# Shaping an antibody interface against cytochrome b5

A binder for this site on Flammeovirga cytochrome b5 faces a mixed chemical problem. Nonpolar and aromatic side chains lie among histidines and charges of both signs, so covering the former risks stripping water from the latter. Here an antibody Fv is varied against that surface. None of these binders has been made or tested, and all structures and binding effects are computed predictions.

Target sequence: MEKITRSQLSLRNGQDKEEIWVAFEGKVYDMSNSRLWKNGKHYEHWAGQDLTPEMKDAPHTAFVFDKFDPIGELVD

Starting Fv: VH: EVQLVESGGGLVQPGGSLRLSCAASGFDLLDYAIHWVRQAPGKGLEWVAYISTYFDITSYADSVKGRFTISADTSKNTAYLQMNSLRAEDTAVYYCAREPLSMVAPHAYRLTYWGQGTLVTVSS VL: DIQMTQSPSSLSASVGDRVTITCRASQSIGNYLAWYQQKPGKAPKLLIYSASRLQSGVPSRFSGSRSGTDFTLTISSLQPEDFATYYCQQMYSPFIYTFGQGTKVEIK

Here is the predicted structure of the unmutated complex.
């Protein structure tokens, strides 16, 4: 399993690096081809972060993430 | 200039089939979920089915599960409702409506635009 | 499934009246409730989403609130164009979306 640090994640916001990555519930997902995360942003939220707190209140989130394969595990 | 246009309604006998279309314009179907909502004459709204092509998710009300199939053709920007084994209680105006896709609260969870509806009458 | 119980089923009111309509969820749904207006022969129109957020283009006389599993739509000063049927819809359940039975607002 790939181990991804918060520092590595933070650069993948579609601005510092072209990659667009988000973390949810300890796993990292590549959203670089996502229509929802154009230019690294989805509504007021930037990619390159652990967005578990921001996403836990969206009742369908776990179900939509089941449609994606994680690229790694988020580590400190 | 967002528009949804339903078509394919009509008179059908019990046990018969119809396919409804929901033609979308002014937006890309990949960026939205499509719902079917029906309303029997003189009655309230009843949610029927959901599709999000981007998330590859479909769902159905218990009353239609196993008989109705929702689908989409993104190259034609059109959603469909295939209705089989139709019953008298399926008689209704059928609307399609769109929901913005969102992974964060509170930005989806609303049916922002609706079509004009298409009437399905199931009668012998 | 989550049941939405709407009350009253109908009411009569005059232009200028304050009107309130309630919707009760059979379980906790957070703020994931929308309100719609429907006029005869027309498709529904979104008024409120997330319990209290006003949809763009909707007049500010419409407001929504939540107390536990009870949700309220308020029209602060009823206008002639507000005579319609109003529906709540829960948007909480994963991909199952239940409507209330509707409230008809009629001119007195």
């Amino acid at each position: 399993m790939e181990k991804i640090t918060r520092s590595q994640l933070s650069l993948r916001n579609g601005q510092d690096k072209e990659e667009i990555w988000v973390a949810f519930e300890g796993k990292v997902y590549d959203m670089s081809n996502s229509r929802l995360w154009k230019n690294g942003k989805h509504y007021e939220h930037w990619a390159g972060q652990d967005l578990t707190p921001e996403m836990k209140d969206a009742p369908h989130t776990a179900f939509v993430f089941d449609k994606f394969d994680p690229i790694g595990e988020l580590v400190d | 200039e967002v528009q949804l246009v339903e078509s394919g309604g009509g008179l059908v006998q019990p046990g018969g089939s119809l396919r409804l279309s929901c033609a979308a314009s002014g937006f890309d179907l990949l960026d939205y979920a499509i719902h079917w909502v029906r309303q029997a004459p003189g009655k309230g709204l009843e949610w029927v089915a959901y599709i999000s092509t981007y998330f590859d998710i479909t769902s159905y009300a218990d009353s239609v599960k196993g008989r109705f199939t929702i689908s989409a053709d993104t190259s034609k920007n059109t959603a469909y409702l295939q209705m089989n084994s139709l019953r008298a209680e399926d008689t209704a105006v059928y609307y399609c409506a769109r929901e913005p896709l969102s992974m964060v609260a509170p930005h989806a969870y609303r049916l922002t635009y609706w079509g004009q509806g298409t009437l399905v009458t199931v009668s012998s | 499934d989550i049941q939405m119980t709407q009350s009253p089923s109908s009411l009569s009111a005059s232009v200028g009246d304050r009107v309130t309509i309630t919707c009760r969820a059979s379980q906790s749904i957070g703020n994931y409730l929308a309100w719609y207006q429907q006029k005869p022969g027309k498709a529904p129109k979104l008024l409120i989403y997330s319990a209290s957020r006003l949809q763009s283009g909707v007049p500010s006389r419409f407001s929504g609130s939540r107390s536990g599993t009870d949700f309220t739509l308020t029209i602060s000063s009823l206008q002639p164009e507000d005579f319609a049927t109003y529906y709540c819809q829960q948007m909480y359940s994963p991909f199952i979306y239940t409507f209330g039975q509707g409230t008809k607002v009629e001119i007195k």

Antibody residues carry the prefix H: (heavy chain) or L: (light chain), and unprefixed residues belong to the target. Numbering runs sequentially along each chain rather than following an antibody scheme. Each design is made from, and compared with, the best one so far, called the baseline.

## Arg35 and the edges of the site

Design 1 carries H:Asp31His. Its predicted affinity, compared with that of the starting baseline, is far lower. H:Asp31 forms a salt bridge with Arg35, as does H:Asp28, whereas the histidine variant cannot be placed reliably on the target. Loss of the negative charge is a plausible cause, and the aspartate stays.

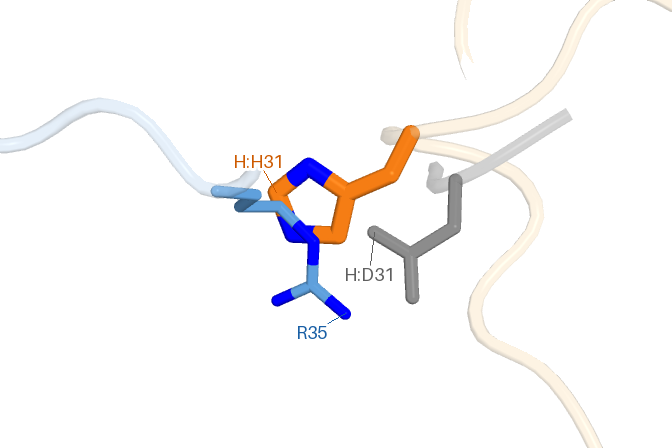
H:Asp31His near Arg35, with the variant laid onto the earlier pose, the old side chain in gray, the new in orange and the target in blue. These views use one predicted model apiece and draw its polar contacts as dashes; the discussion ignores those that don't recur across predictions.

Design 2 carries H:Tyr54Glu. The takeaway is that predicted binding improves greatly. Tyrosine hydrogen-bonds to Ser34 and lies against Arg35, Leu36 and Phe68. Glutamate keeps the Ser34 bond and the Arg35 contact, and adds a hydrogen bond to the Arg35 backbone. A carboxylate probably suits this loop because it can accept hydrogen bonds beside a positive charge. This design becomes the baseline.

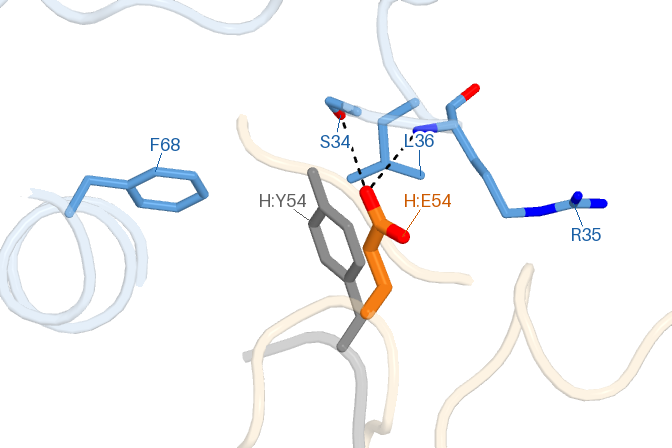
H:Tyr54Glu with Ser34, Arg35, Leu36 and Phe68.

With L:Gly30Arg, design 3, modelled binding comes out about equal to the baseline. Glycine has no lasting contact with the target, while arginine forms a salt bridge with Asp57. The attraction may only repay the cost of desolvating and ordering a flexible side chain. The substitution is not kept.

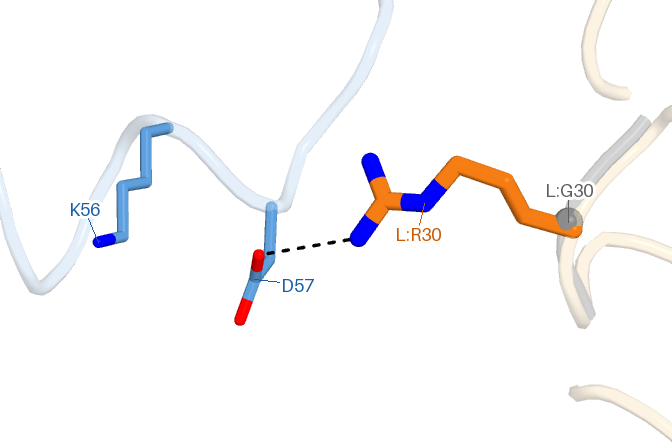
L:Gly30Arg with Lys56 and Asp57.

Design 4 combines H:Leu30Gly, H:Phe55Trp and L:Tyr92Trp. In short, better binding is expected. At H:30, packing against Arg35 gives way to a backbone hydrogen bond with it. The tryptophans cover the same residues as the rings they replace, Leu36 and Val64 for H:Trp55 and Pro59 for L:Trp92, although some hydrogen bonds to His60 disappear. Larger rings may cover these nonpolar patches better, but no single substitution can be credited. All three enter the baseline.

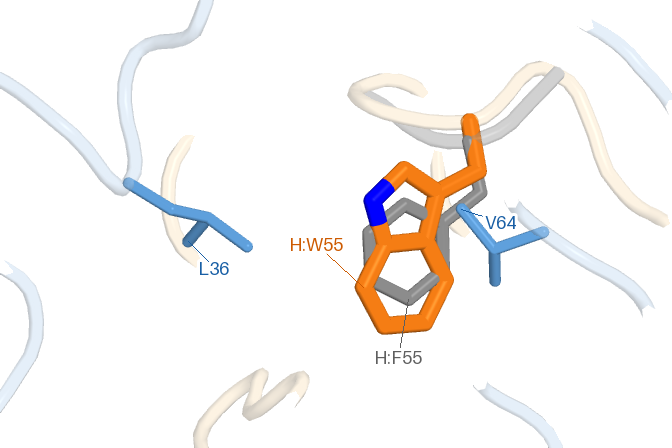
H:Phe55Trp with Leu36 and Val64.

## CDR-H3 and its neighbours

Design 5 carries H:Leu101Val. Its computed affinity appears much lower than the baseline's. Both side chains touch Leu36, and the loop even gains contacts with target Glu54 and Ala58, so the contacts do not explain the drop. A shorter, β-branched residue may support the loop less well. Leucine is retained.

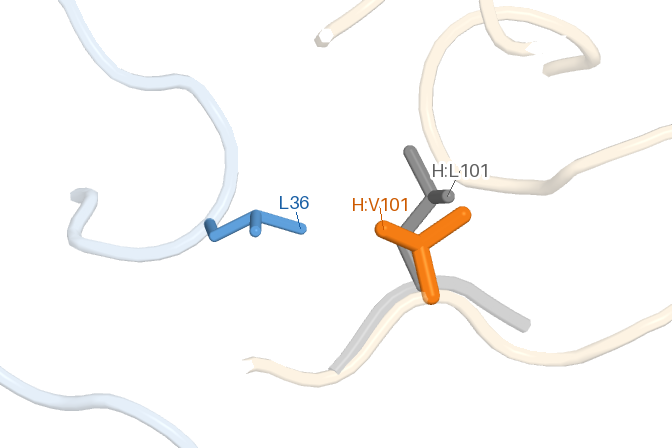
H:Leu101Val beside Leu36.

Design 6 joins H:Glu54Ala, H:Ser102Gly and H:Tyr109Ile. Here predicted binding deteriorates sharply. In the baseline, these positions hydrogen-bond to Ser34 and Arg35, rest against Tyr43, and touch Pro59, respectively. The variant yields no dependable pose, so the damage cannot be located, though alanine cannot make the glutamate's side-chain hydrogen bonds. The baseline stands.

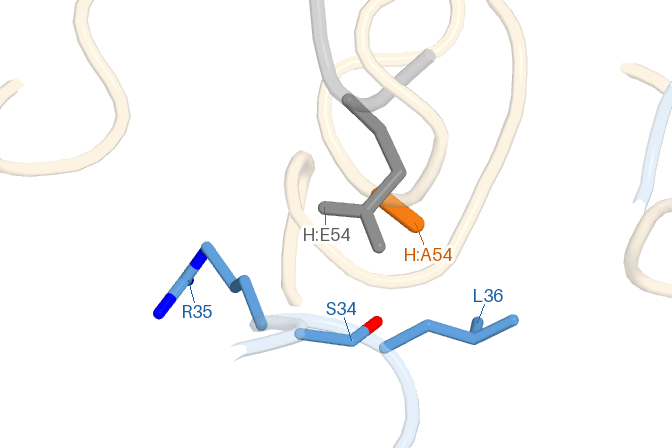
H:Glu54Ala with Ser34, Arg35 and Leu36.

With H:Ile57Asn, H:Leu101Met and H:Ser102Asp, design 7, modelled binding comes out far weaker than for the baseline. H:Ile57 lies against Phe63 and Lys67, whereas asparagine only grazes Phe63. Methionine still meets Leu36, and aspartate keeps Tyr43 while adding a hydrogen bond to His42. Nearby, H:Met103 loses Thr61 and H:Val104 loses His42. Lost packing may outweigh the new contacts, and none of the substitutions is kept.

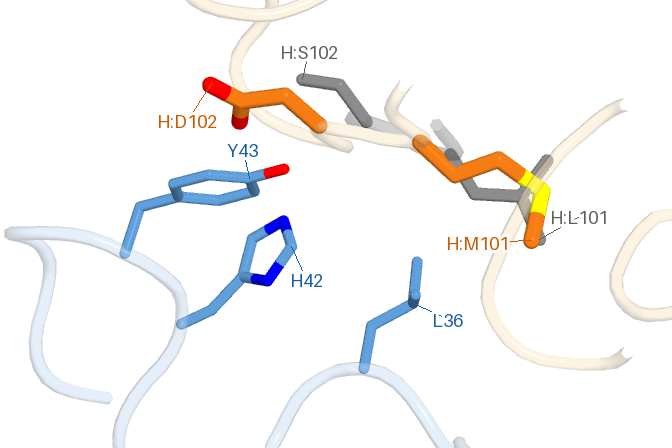
H:Ser102Asp and H:Leu101Met with Leu36, His42 and Tyr43.

Design 8 combines H:Val104Phe, H:Pro106Glu and L:Met91Phe. The prediction, in brief, is better binding. Like valine, H:Phe104 touches His42, His45 and Met55, but it trades Tyr43 for Trp37 and target Glu54, plausibly filling this partly aromatic surface more fully. L:Phe91 makes a backbone hydrogen bond to His60, which methionine only brushes. H:Glu106 replaces a proline with no steady contact and sits near the like-charged Glu44, so it may be merely tolerated. The gain belongs to the set, which becomes the baseline.

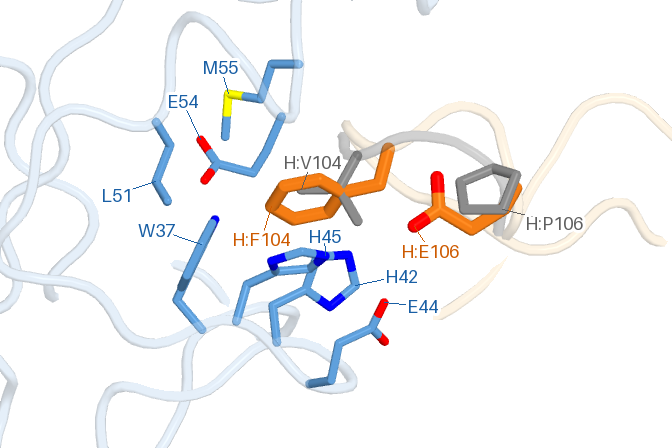
H:Val104Phe and H:Pro106Glu with target residues including Trp37, His42, Glu44, His45 and Met55.

Design 9 carries H:Phe104Tyr. Its predicted affinity is far below that of the baseline. Tyrosine gains a hydrogen bond to target Glu54 but loses Trp37, while neighbouring H:Met103 loses Met31, Trp37 and its backbone bond to Thr61. Accommodating the hydroxyl seems to disturb the packing of both residues, a reminder that a new hydrogen bond need not be a net gain. Phenylalanine stays.

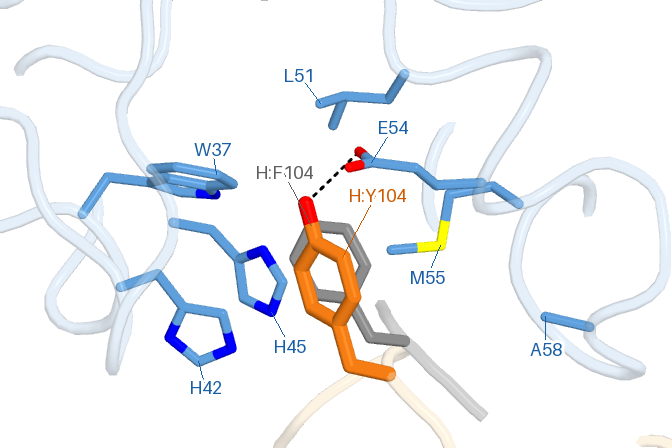
H:Phe104Tyr with target residues including Trp37, His42, His45, Glu54 and Met55.

## CDR-L3, CDR-H2 and the helix bearing Phe63

Design 10 carries L:Pro94Phe. The upshot is that modelled binding deteriorates. Proline rests on Phe63, whereas phenylalanine meets His60 instead, and H:Ile57 and L:Phe95 take up contact with Phe63. Since Phe63 remains covered, the cost may lie in losing proline's restraint on the loop. The substitution is dropped.

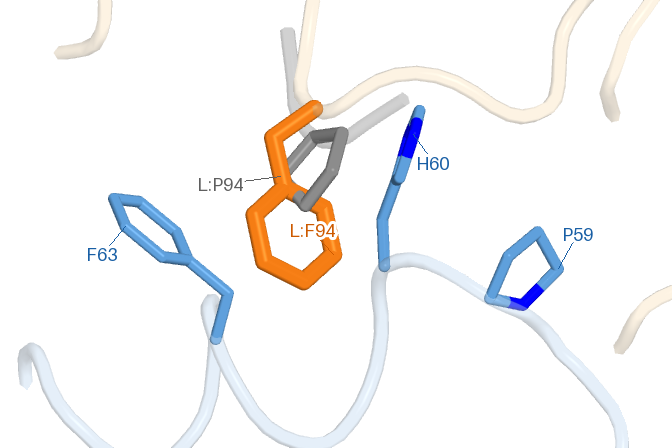
L:Pro94Phe with Pro59, His60 and Phe63.

With H:Glu54Ser, H:Glu106Leu and L:Phe95Met, design 11, computed binding comes out much weaker. Serine scarcely reaches Arg35 and lacks the glutamate's hydrogen bonds. Leucine removes the like charge near Glu44 without making a stable contact, and methionine keeps His60 while adding Phe63. The loss at H:54 is the likeliest cause, although it is not isolated. The baseline is unchanged.

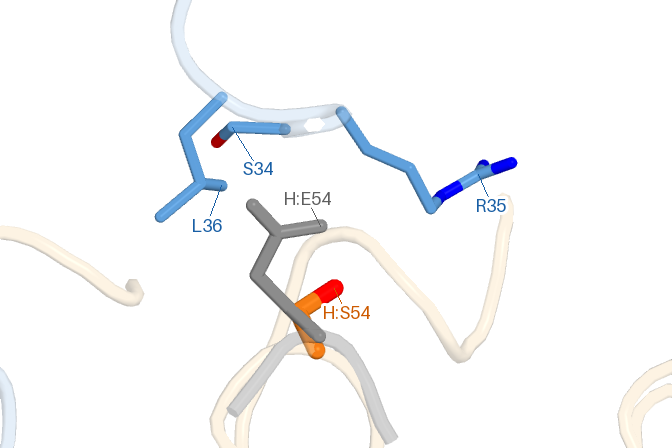
H:Glu54Ser with Ser34, Arg35 and Leu36.

Design 12 joins H:Gly30Pro, H:Glu54Tyr and L:Phe95Ile. In short, far worse binding is expected. Proline contacts Arg35 more fully than glycine does. Tyrosine keeps the Ser34 hydrogen bond and gains a backbone bond to Lys67, but gives up the charge and the bond to the Arg35 backbone. L:Ile95 loses His60 and only skims Phe63, while H:Asp56 and H:Ile57 release Lys67. The result agrees with design 2, though any of the substitutions may contribute. None is kept.

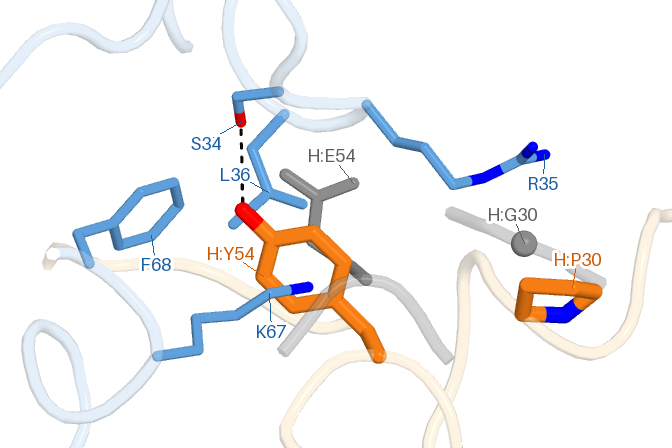
H:Glu54Tyr and H:Gly30Pro with Ser34, Arg35, Leu36, Lys67 and Phe68.

Design 13 combines H:Ile57Val, H:Phe104Leu and L:Pro94Ile. Its modelled affinity appears far lower than the baseline's. The shorter valine nearly loses Lys67, and leucine regains Tyr43 at the expense of Trp37 and target Glu54. L:Ile94 still touches Phe63, but L:Phe91 and L:Trp92 lose their backbone bonds to His60. Reduced packing and a shifted light-chain loop could both matter. The baseline stands.

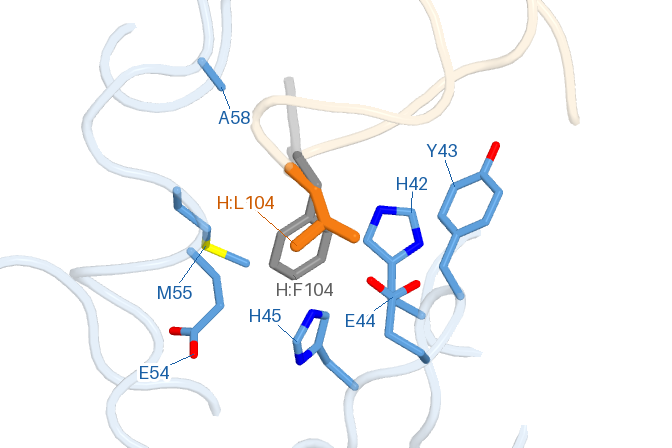
H:Phe104Leu with target residues including His42, Tyr43, His45, Glu54 and Met55.

## The Ala58–His60 segment and the wider heavy-chain surface

Design 14 carries H:Glu54Gln, H:Phe104Ile and H:Tyr109Ile. The takeaway is that predicted binding deteriorates severely. The substitutions remove the charge beside Arg35, the ring against Trp37, and a tyrosine that spans Ala58, Pro59 and His60 while hydrogen-bonding to the His60 backbone. No reliable structure emerges to show what replaces these contacts, and the design is set aside.

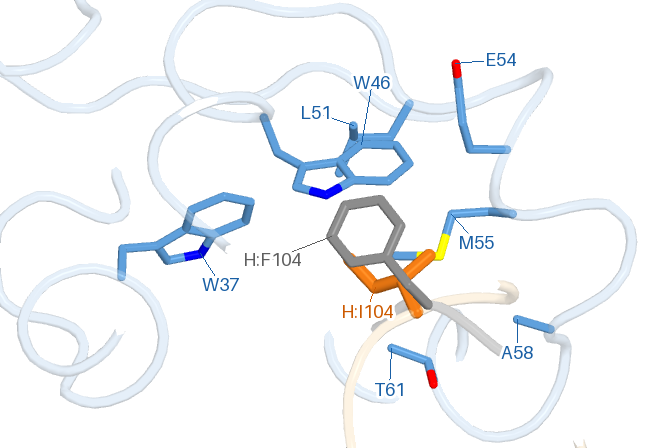
H:Phe104Ile with target residues including Trp37, Leu51, Glu54 and Met55.

With H:Tyr109Asn, design 15, computed binding comes out weaker than for the baseline. Asparagine makes only glancing contact with His60 and leaves Ala58 and Pro59, and L:Phe91 loses its bond to His60. A small polar group apparently cannot replace the ring's reach and surface, so tyrosine stays.

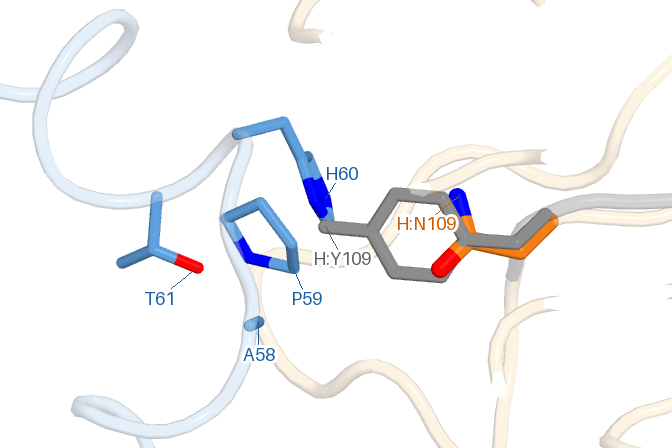
H:Tyr109Asn with Ala58, Pro59, His60 and Thr61.

Design 16 joins H:Asp56Asn, H:Ser102Ile and H:Tyr109Phe. Briefly, worse binding is predicted. Asparagine preserves the backbone bond to Lys67. Isoleucine stays against Tyr43 but exchanges serine's hydrogen bond to His42 for a backbone bond to His60. Phenylalanine keeps Pro59 and His60, yet loses Ala58 and the bond to the His60 backbone. Either missing hydroxyl could matter, and the set is not kept.

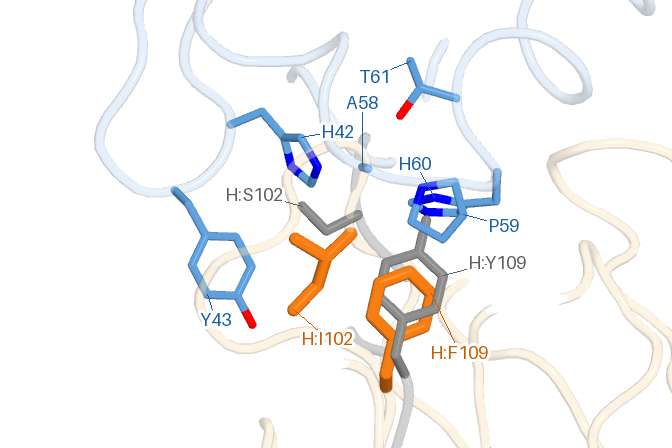
H:Tyr109Phe and H:Ser102Ile with His42, Tyr43, Ala58, Pro59, His60 and Thr61.

Design 17 carries H:Ala105Met. Its predicted affinity, compared with that of the baseline, is lower. Both residues touch Ala58, so the contacts offer no clear explanation. Methionine may add bulk and flexibility without finding a new partner. Alanine is retained.

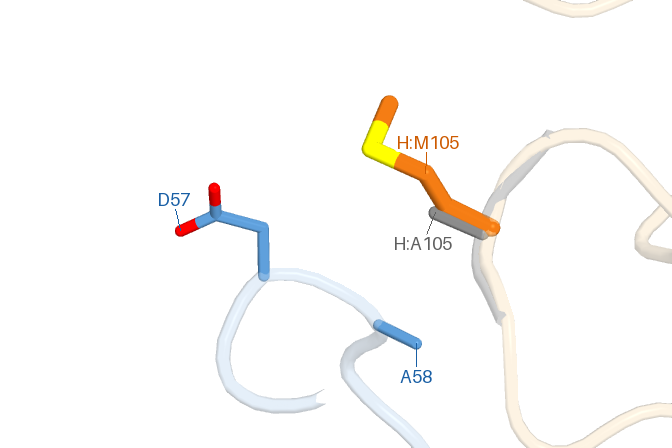
H:Ala105Met with Asp57 and Ala58.

Design 18 combines H:Glu54Tyr, H:Trp55Phe and H:Glu106Ser. The upshot is that modelled binding deteriorates greatly. The starting residues return at the positions that engage Ser34, Arg35, Leu36 and Val64, and the charge near Glu44 is removed. The variant's placement is too uncertain to read new contacts, but the outcome fits the preference for glutamate in design 2. The baseline stands.

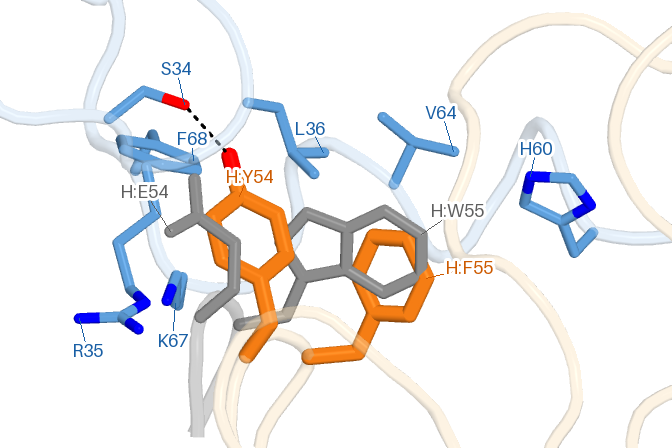
H:Glu54Tyr and H:Trp55Phe with target residues including Ser34, Arg35, Leu36 and Val64.

## The interface as a whole

The best overall is design 8, which has a confidently modelled interface and is predicted to bind far better than the starting Fv. It carries H:Leu30Gly, H:Tyr54Glu, H:Phe55Trp, H:Val104Phe, H:Pro106Glu, L:Met91Phe and L:Tyr92Trp.

Final Fv: VH: EVQLVESGGGLVQPGGSLRLSCAASGFDLGDYAIHWVRQAPGKGLEWVAYISTEWDITSYADSVKGRFTISADTSKNTAYLQMNSLRAEDTAVYYCAREPLSMFAEHAYRLTYWGQGTLVTVSS VL: DIQMTQSPSSLSASVGDRVTITCRASQSIGNYLAWYQQKPGKAPKLLIYSASRLQSGVPSRFSGSRSGTDFTLTISSLQPEDFATYYCQQFWSPFIYTFGQGTKVEIK

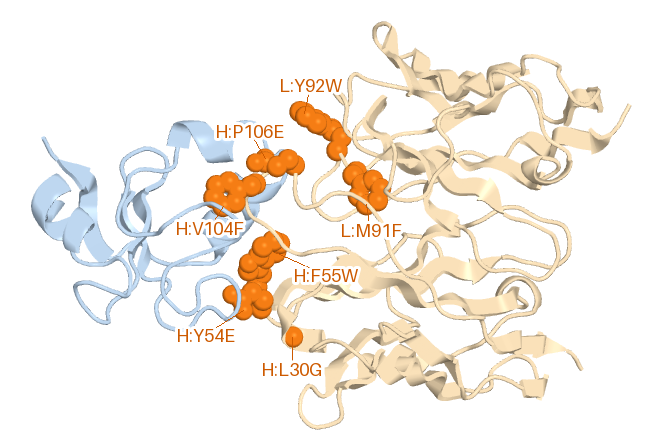
The whole final complex, with the target pale blue, the binder pale orange and side chains that differ from the start as orange spheres.

Around Ser34 and Arg35, the predictions favor acidic side chains: H:Asp31 in a salt bridge alongside H:Asp28, and H:Glu54 as a hydrogen-bond acceptor, the only gain traced to a single substitution. Around Trp37 and Met55, they favor nonpolar packing from H:Met103 and a ring without a hydroxyl at H:104. Along Ala58 to Phe63, they favor H:Tyr109 and a CDR-L3 that keeps L:Pro94 and offers backbone hydrogen bonds to His60. Tryptophans at H:55 and L:92 are supported only as part of a combination.

The predictions argue against removing the acids at H:31 and H:54, shortening H:Leu101, enlarging H:Ala105 or giving up the ring at H:109. An added salt bridge at Asp57 brings no evident predicted benefit, and new hydrogen bonds are disfavored where they come at the expense of CDR-H3 packing.